Side-chain recognition between a minibinder and TEN1

The starting design was a helical minibinder of 72 residues, modelled against the telomere-capping protein TEN1 from Leotiomycetes.

Target sequence: MAGVQNGPIPTRLTLLSNLRNFSPGSKVRFLGCVTKYSTQTAILTLEHNHPPGNLLKAQVDVRLLVSTLKSNETQVGEWVHVMGYIANDQKPNGTTNRNLDVGIQAVVLWCAGPLSLTGYERSLDQRAIDERKNTGTR

Starting binder sequence: DDEDEEEAVREIERLIDDFLRSPPSLNLKKVQMFLRHVDELAQENGVTSEKGVLAVINLIDRLFFLFDQLFQ

Co-folded model of the target and the binder:
Amino acid sequence: MAGVQNGPIPTRLTLLSNLRNFSPGSKVRFLGCVTKYSTQTAILTLEHNHPPGNLLKAQVDVRLLVSTLKSNETQVGEWVHVMGYIANDQKPNGTTNRNLDVGIQAVVLWCAGPLSLTGYERSLDQRAIDERKNTGTR
Amino acid sequence: DDEDEEEAVREIERLIDDFLRSPPSLNLKKVQMFLRHVDELAQENGVTSEKGVLAVINLIDRLFFLFDQLFQ
């Protein structure tokens, strides 16, 4: 209740596989591999097979970015970073939706280039460990 | 060489600090172009080790702190 009146909504760095854990309107940053790009709708489909067998796909709306995207940032097989908002694009009916999709409204997108996925995962794990120790007893 | 990579990371840090201190126009095109420039600089200067990549990832977090304040 105290003190937070102009604080920014923090961008949360997360795995693509965890995107459904965020409510619509949350800001997220994640890494994904381009598996499809539709130039007619300006939708990038991103996947990240981690943990193995993850079928969740990010459907990333890049309409705001099309004038600044490079051609390699929409190529199938390319790894890209995305910062954006979880879109309220789901259709919950009276039952749990069978969503294997999460809508993302992209704000920033850039090519990750050749990177070690293992290094990326270790880096995220190390950040979580470091954050726990900074907030713990010491 | 570790010292070359560390110098590149410091140069990237200065670039990000300068951007954050006085962003001339807070629009998506400029942020996008700046992030590509950071990535290009890291590649040109051989920031490829896991330690170096992590350092750049953490520096980019500071850019998103500014962006979070200005683009709600």

The binder sat on the target through its second and third helices. Helix 2 lay along the target strand bearing Val107 to Trp110 and reached toward Thr68, Lys70 and Glu73. Helix 3 ran from the target's C-terminal helix, across Arg29 and Met83, to the loop around Pro10.

All structures and outcomes here came from computation, and no affinity was measured. Each step was compared with the parent, the best design up to that point. Substituted residues always belong to the binder.

Step 1. Asp4→Arg and Asp39→Asn were made together. Asp4, in helix 1, had no steady target contact, and Asp39, in helix 2, grazed target Cys111 and Ala112. Predicted affinity went up, and the variant became the parent. Asn39 hydrogen-bonded to the backbone of Cys111 and packed against Ala112, while Arg4 stayed clear. An amide can donate a hydrogen bond where a carboxylate cannot, a plausible explanation, although the two substitutions were not separated.

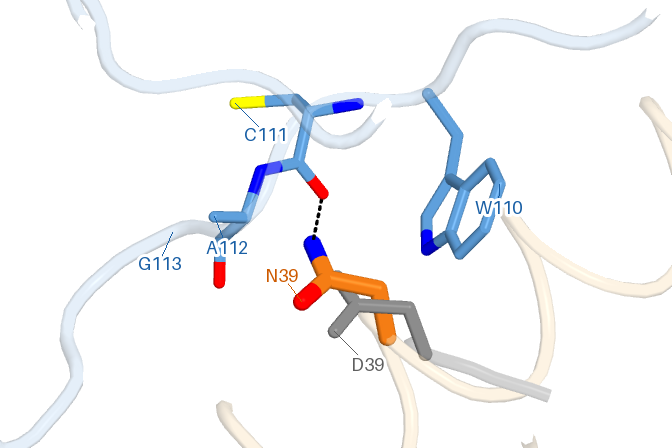
Asp39→Asn beside target Trp110, Cys111 and Ala112, with the old side chain gray, the new one orange and target residues blue. Here and below, any dashes link polar atoms that lie close in one sampled model; the text counts only contacts that most of the models share.

Step 2. Asp68→Leu replaced a helix 3 residue that packed against target Pro10, hydrogen-bonded to the backbone and side chain of Thr11, and formed a salt bridge with Lys27. It was a loss for predicted binding. Leucine only brushed target Pro8, Thr11, Lys27 and Met83. Though similar in size to aspartate, it has neither charge nor a side-chain acceptor, which probably left this polar site unsatisfied.

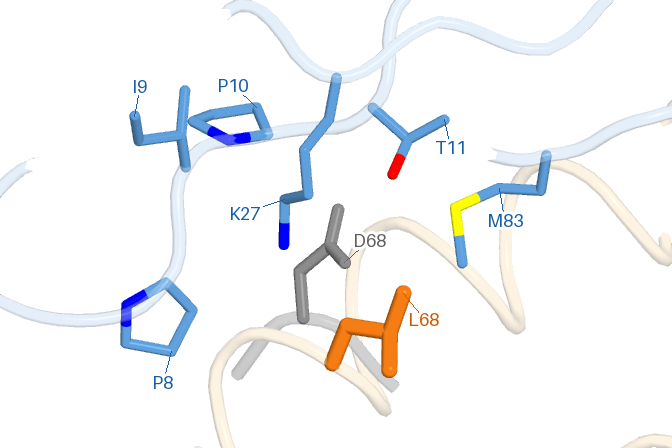
Asp68→Leu near target Pro10, Thr11 and Lys27.

Step 3. Leu54→Ser shortened a helix 3 side chain that rested on target Ser123. It was predicted to help binding greatly and was carried forward. Serine scarcely reached Ser123, and binder Glu50 lost its salt bridge to target Arg122, so the contacts did not explain the gain. A small side chain may have let the helices settle together more comfortably.

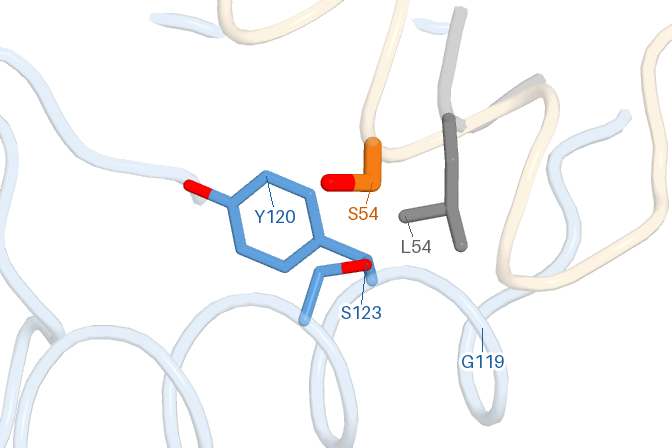
Leu54→Ser facing target Gly119, Tyr120 and Ser123.

Step 4. Glu50→Phe, Phe64→Ala and Asp68→Glu all fell in helix 3. Glu50 lay against target Arg122, Phe64 against Arg29, Met83 and Trp110, and Asp68 held Thr11 and Lys27. Predicted affinity went down sharply. Phe50 packed against target Arg122 and Ser123, but Ala64 had no steady contact, and Glu68 leaned on Lys27 without the salt bridge or hydrogen bonds. Either the missing ring or the overlong acid could have been responsible.

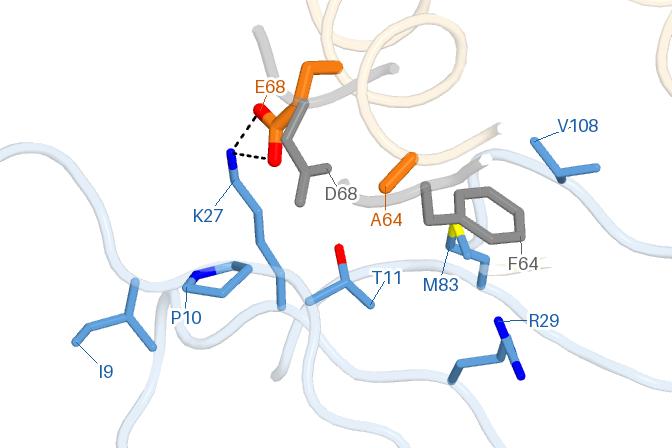
Asp68→Glu and Phe64→Ala near target Thr11, Lys27, Arg29 and Met83.

Step 5. Ile60→Arg, Asp68→Phe and Gln72→Tyr replaced residues that touched, respectively, target Arg29, the Thr11 and Lys27 site, and Gly7 and Pro8. The set was a large loss for predicted binding, and the binder could not be placed reliably. Likely liabilities were a positive charge beside target Arg29 and the removal of the acid at 68.

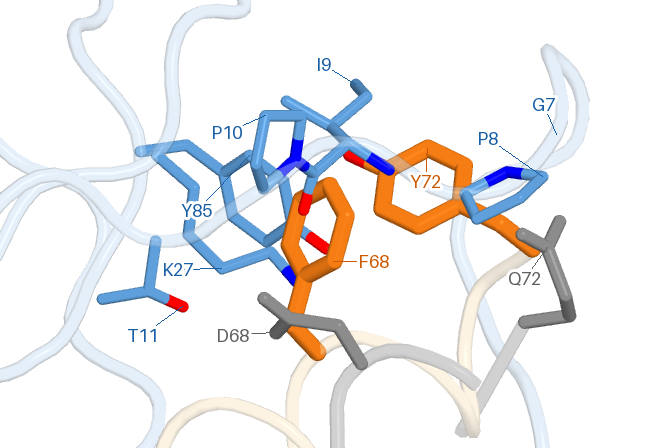
Asp68→Phe and Gln72→Tyr, laid onto the parent's pose near target Pro8, Thr11 and Lys27.

Step 6. Ile57→Val trimmed a helix 3 residue that packed against target Tyr120 and hydrogen-bonded through its own backbone to Arg29. It made no appreciable difference to predicted binding, and the parent was retained. Valine kept both interactions and also touched target Leu13. The site apparently accepted either of these β-branched hydrophobic residues.

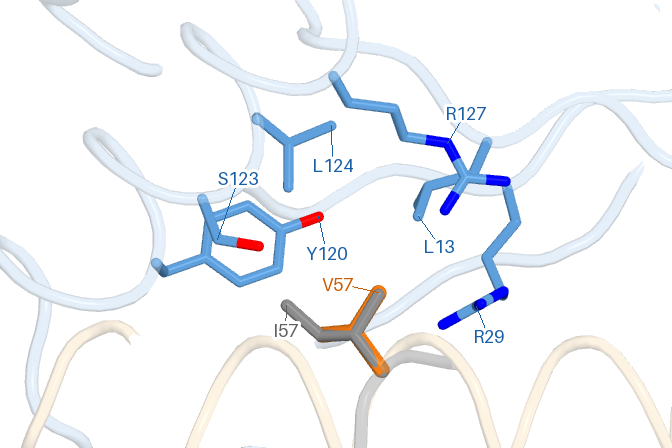
Ile57→Val among target Leu13, Arg29 and Tyr120.

Step 7. Arg36→Lys was paired with Ile57→Leu. Arg36, in helix 2, hydrogen-bonded to the backbone of target Thr68, lay along Lys70 and formed a salt bridge with Glu73; Ile57 rested on Tyr120. Predicted affinity went down. Lys36 kept the salt bridge and touched target Trp110, but lost the hydrogen bond and brought its charge close to Lys70. Leu57 made the same contacts as valine had, so suspicion fell on the lysine, without proof.

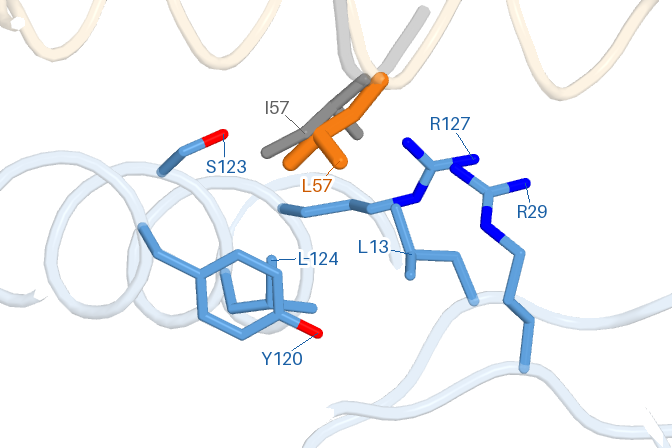
Ile57→Leu among target Leu13, Arg29 and Tyr120.

Step 8. Leu26→Arg and Asn27→Tyr altered loop residues with no steady target contact, while Asp68→Leu again removed the partner of target Thr11 and Lys27. The combination was a heavy loss for predicted binding. Leu68 packed only against target Met83, and binder Leu28 left target Val107. The drop exceeded that in step 2, so the loop substitutions, still out of contact, may have added a cost, though the parent also differed.

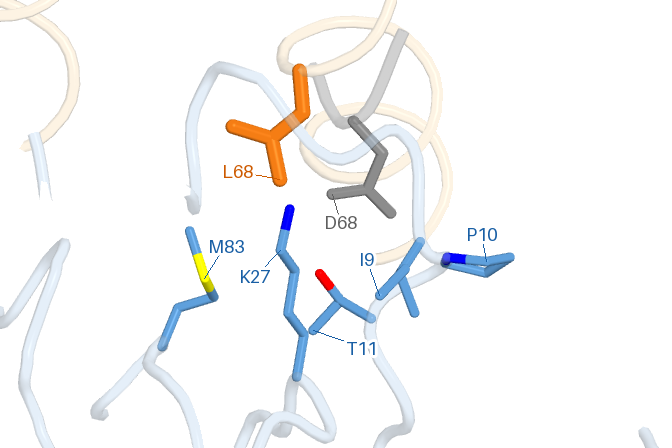
Asp68→Leu near target Thr11, Lys27 and Met83.

Step 9. Ile57→Asp and Phe64→Tyr changed the residues lying against target Tyr120 and against Arg29, Met83 and Trp110. They were predicted to hurt binding severely, and no dependable pose emerged. Both put polar groups into largely hydrophobic contacts, where shedding water is costly, but their shares could not be told apart.

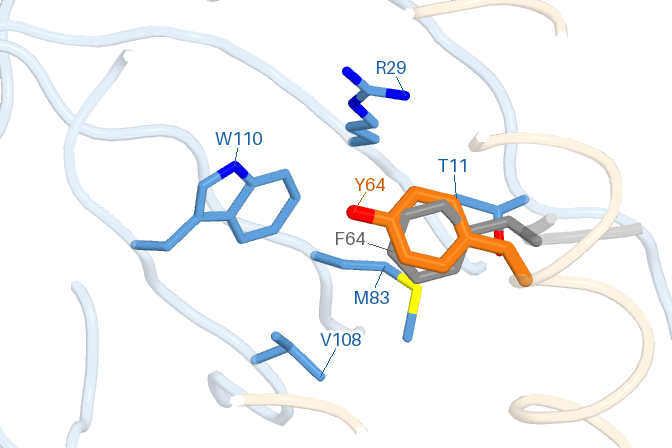
Phe64→Tyr near target Arg29, Met83 and Trp110.

Step 10. Leu35→Tyr, Asn39→Asp and Phe71→Tyr were combined. Leu35 packed against target Trp110, Asn39 by now hydrogen-bonded to the backbones of Cys111 and Ala112, and Phe71 had no steady contact. Predicted affinity fell steeply, leaving the binder's position uncertain. Tyrosine may have crowded Trp110, and aspartate lacked the amide donor. Since the starting design had docked with Asp39, that reversal was unlikely to be the whole cause.

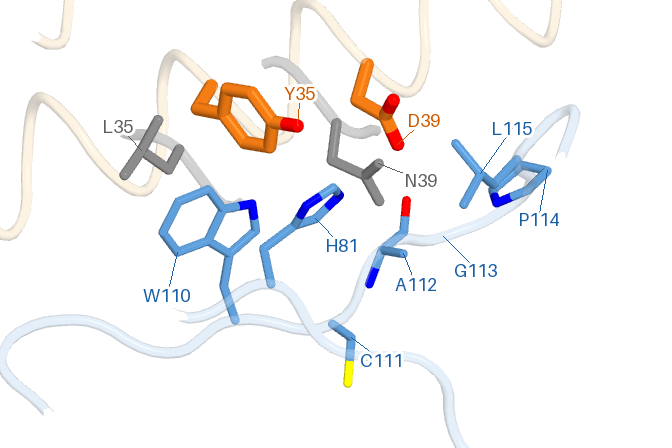
Asn39→Asp and Leu35→Tyr beside target Trp110, Cys111 and Ala112.

Step 11. Lys29→Asp, Met33→Asp and Gln72→Asn lay at the margins. Lys29 rested on target Thr68, Met33 had no steady contact, and Gln72 touched Gly7 and Pro8. Together they were binding-neutral in the model and were not kept. Asp29 and Asp33 skimmed target Thr68 and Lys70, respectively, and Asn72 still packed against Pro8. These positions seemed permissive, unless opposing effects cancelled.

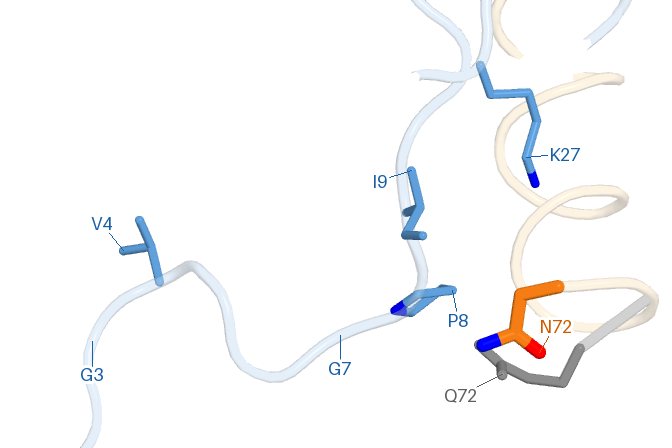
Gln72→Asn near target Gly7 and Pro8.

Step 12. Glu50→Tyr, Ile57→Trp and Asp61→Gln replaced the residues against target Arg122 and Tyr120, and the acid that bridged Arg29 and Arg127. They were predicted to harm binding greatly, and the model found no trustworthy arrangement. Tryptophan may have been too large for a site that accepted valine, and neutral glutamine could not form the salt bridges.

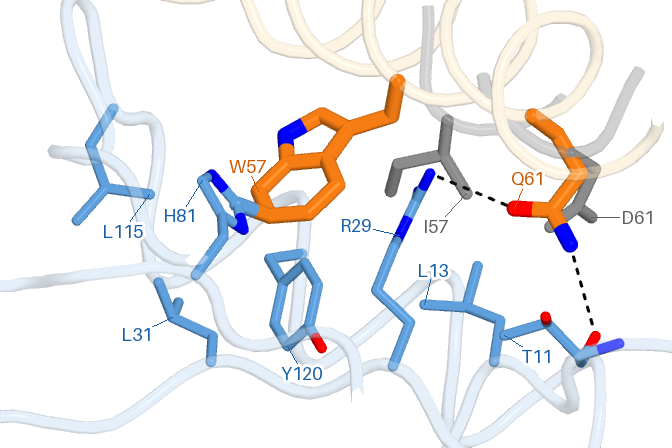
Ile57→Trp and Asp61→Gln near target Leu13, Arg29 and Tyr120.

Step 13. Arg36→Tyr and Gln72→Gly changed the partner of target Thr68, Lys70 and Glu73, and the terminal residue over Gly7 and Pro8. Predicted affinity dropped markedly. Tyr36 packed against target Lys70, Glu73 and Trp110 and hydrogen-bonded to Glu73, but lost the salt bridge and the bond to Thr68. Gly72 hardly met Pro8. As in step 7, the guanidinium group appeared hard to replace, though neither step isolated it.

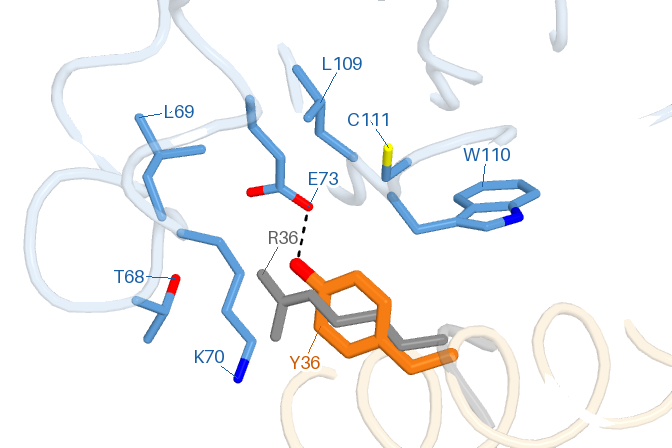
Arg36→Tyr among target Thr68, Lys70, Glu73 and Trp110.

Step 14. Asn39→Leu removed the amide that hydrogen-bonded to the backbones of target Cys111 and Ala112. It was a large loss for predicted binding. Leucine packed against target Trp110 and Ala112 but made no hydrogen bonds. This stretch of backbone seemed to need a polar partner, consistent with step 1, and nonpolar packing did not compensate.

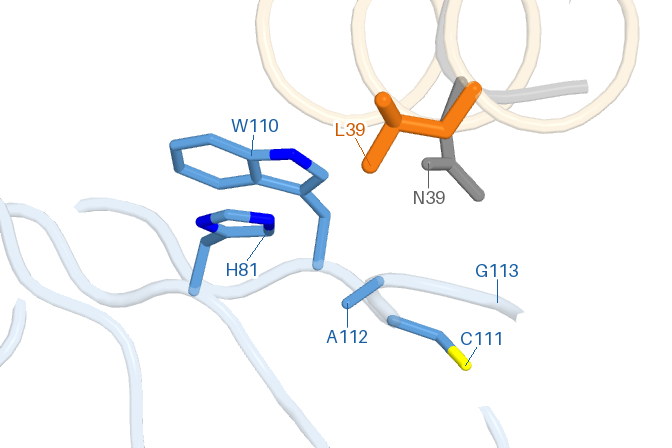
Asn39→Leu beside target Trp110, Cys111 and Ala112.

Step 15. Leu26→Gly accompanied Gln32→Arg. Leu26 had no steady target contact, whereas Gln32, in helix 2, packed against target Val108 and Leu109 and hydrogen-bonded to the Leu109 backbone. The pair was predicted to hurt binding badly. Arg32 left that strand for target Thr68 and Glu73, already the partners of binder Arg36. Its new hydrogen bond and salt bridge may have been a poor exchange, and glycine may also have loosened the loop.

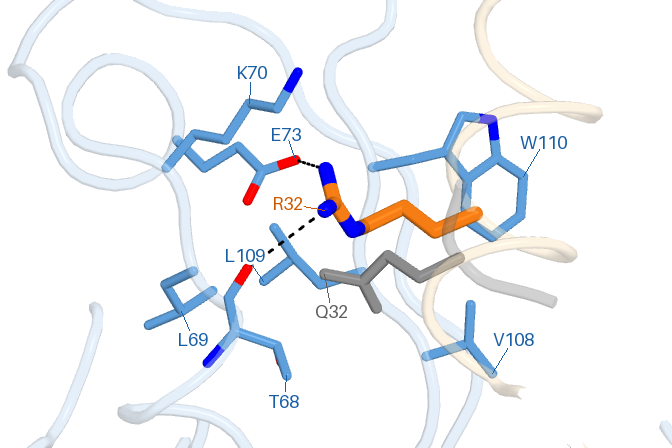
Gln32→Arg near target Thr68, Glu73, Val108 and Leu109.

Step 16. Leu28→Pro, Gln43→Gly and Ile60→Val were made together. Leu28 touched target Val107; Gln43 hydrogen-bonded to the backbone of Ala112 and lay against Gly113 and Pro114; Ile60 rested on Arg29. Predicted affinity went up, and this variant became the parent. Pro28 and Val60 kept their partners, Gly43 nearly lost touch with the target, and binder Asn39 gave up its bond to Ala112. The contacts did not account for the gain, though proline may have steadied the start of helix 2.

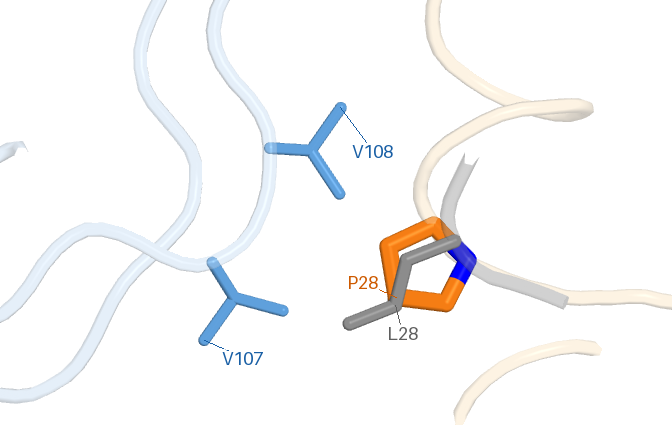
Leu28→Pro beside target Val107 and Val108.

Step 17. Val31→Gln replaced a helix 2 residue that only grazed target Val108. It was a major loss for predicted binding. Glutamine made the same faint contact, while binder Phe67 left target Met83 and binder Phe71 met Val107. With so little direct change, the cause may have been disturbed packing between the binder's own helices.

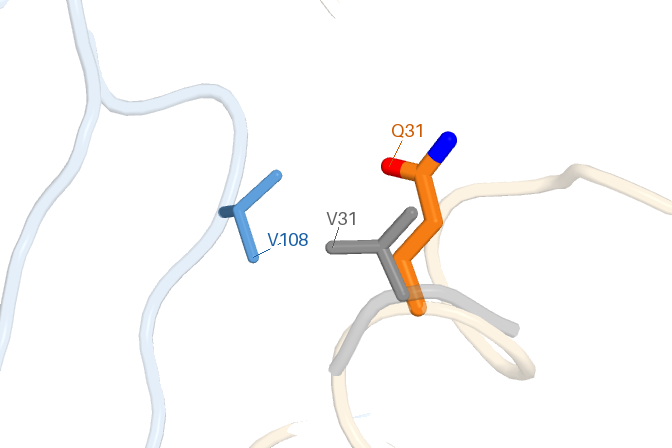
Val31→Gln beside target Val108.

Step 18. Phe64→Asn removed the ring that lay against target Arg29, Met83 and Trp110. It was predicted to weaken binding greatly. Asparagine barely reached target Thr11 and Arg29, and the backbone of binder Ile57 lost its hydrogen bond to Arg29. This single substitution suggested that the patch needed a large nonpolar side chain, in keeping with steps 4 and 9.

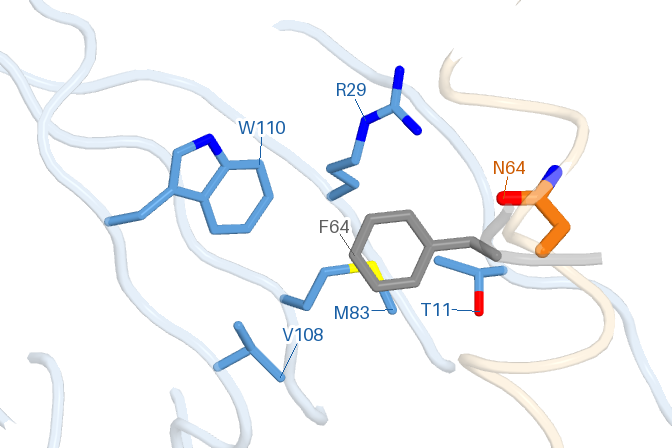
Phe64→Asn near target Arg29, Met83 and Trp110.

Step 19. Asp68→Met and Gln69→Tyr changed the partner of target Thr11 and Lys27 and its neighbor, which packed against Pro8. Predicted affinity went down sharply. The binder adopted a different pose, with Met68 against target Tyr85 and Tyr69 making no steady contact. Losing the polar anchor at 68 plausibly let it shift, although tyrosine may have contributed.

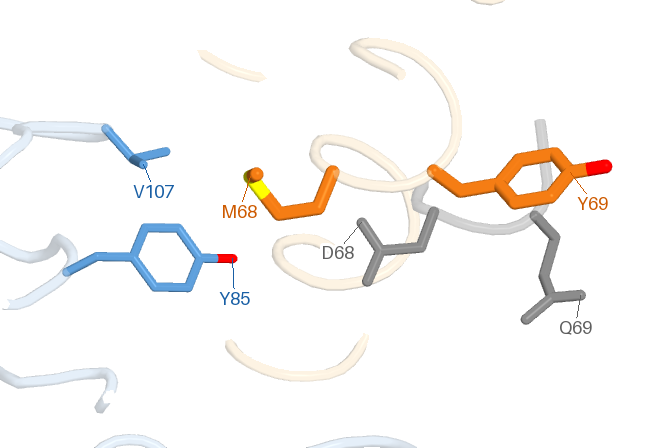
Asp68→Met and Gln69→Tyr near target Tyr85 and Val107, with the parent laid onto the new pose.

The best design was that of step 16, carrying Asp4→Arg, Leu28→Pro, Asp39→Asn, Gln43→Gly, Leu54→Ser and Ile60→Val. It had a confidently modelled interface and was predicted to bind far better than the starting design.

Final binder sequence: DDEREEEAVREIERLIDDFLRSPPSLNPKKVQMFLRHVNELAGENGVTSEKGVSAVINLVDRLFFLFDQLFQ

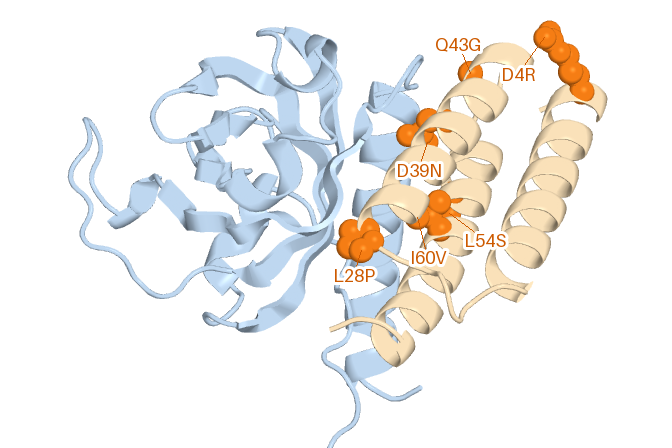
The final complex, with the target pale blue, the binder pale orange and side chains that differ from the start as orange spheres.

For this target, the predictions favored a hydrophobic center bordered by closely matched polar groups. Single substitutions gave the clearest guidance: phenylalanine at binder position 64 over target Arg29, Met83 and Trp110; aspartate at 68 for Thr11 and Lys27; asparagine at 39 for the Cys111 backbone; isoleucine or valine at 57 against Tyr120; serine rather than leucine at 54; and valine rather than glutamine at 31. Combined substitutions suggested, less firmly, keeping binder Gln32 on the target's Leu109 backbone, Leu35 on Trp110, Arg36 between Thr68 and Glu73, and Asp61 between Arg29 and Arg127. Binder positions 29, 33 and 72 appeared more forgiving.

The predictions disfavored trading hydrogen-bonding side chains for hydrophobic ones at 39 and 68 and shrinking the ring at 64. More tentatively, they argued against bulk or charge at 57 and a positive charge facing target Arg29. Added contacts were no guarantee of improvement, and the largest predicted gain came from making a side chain smaller.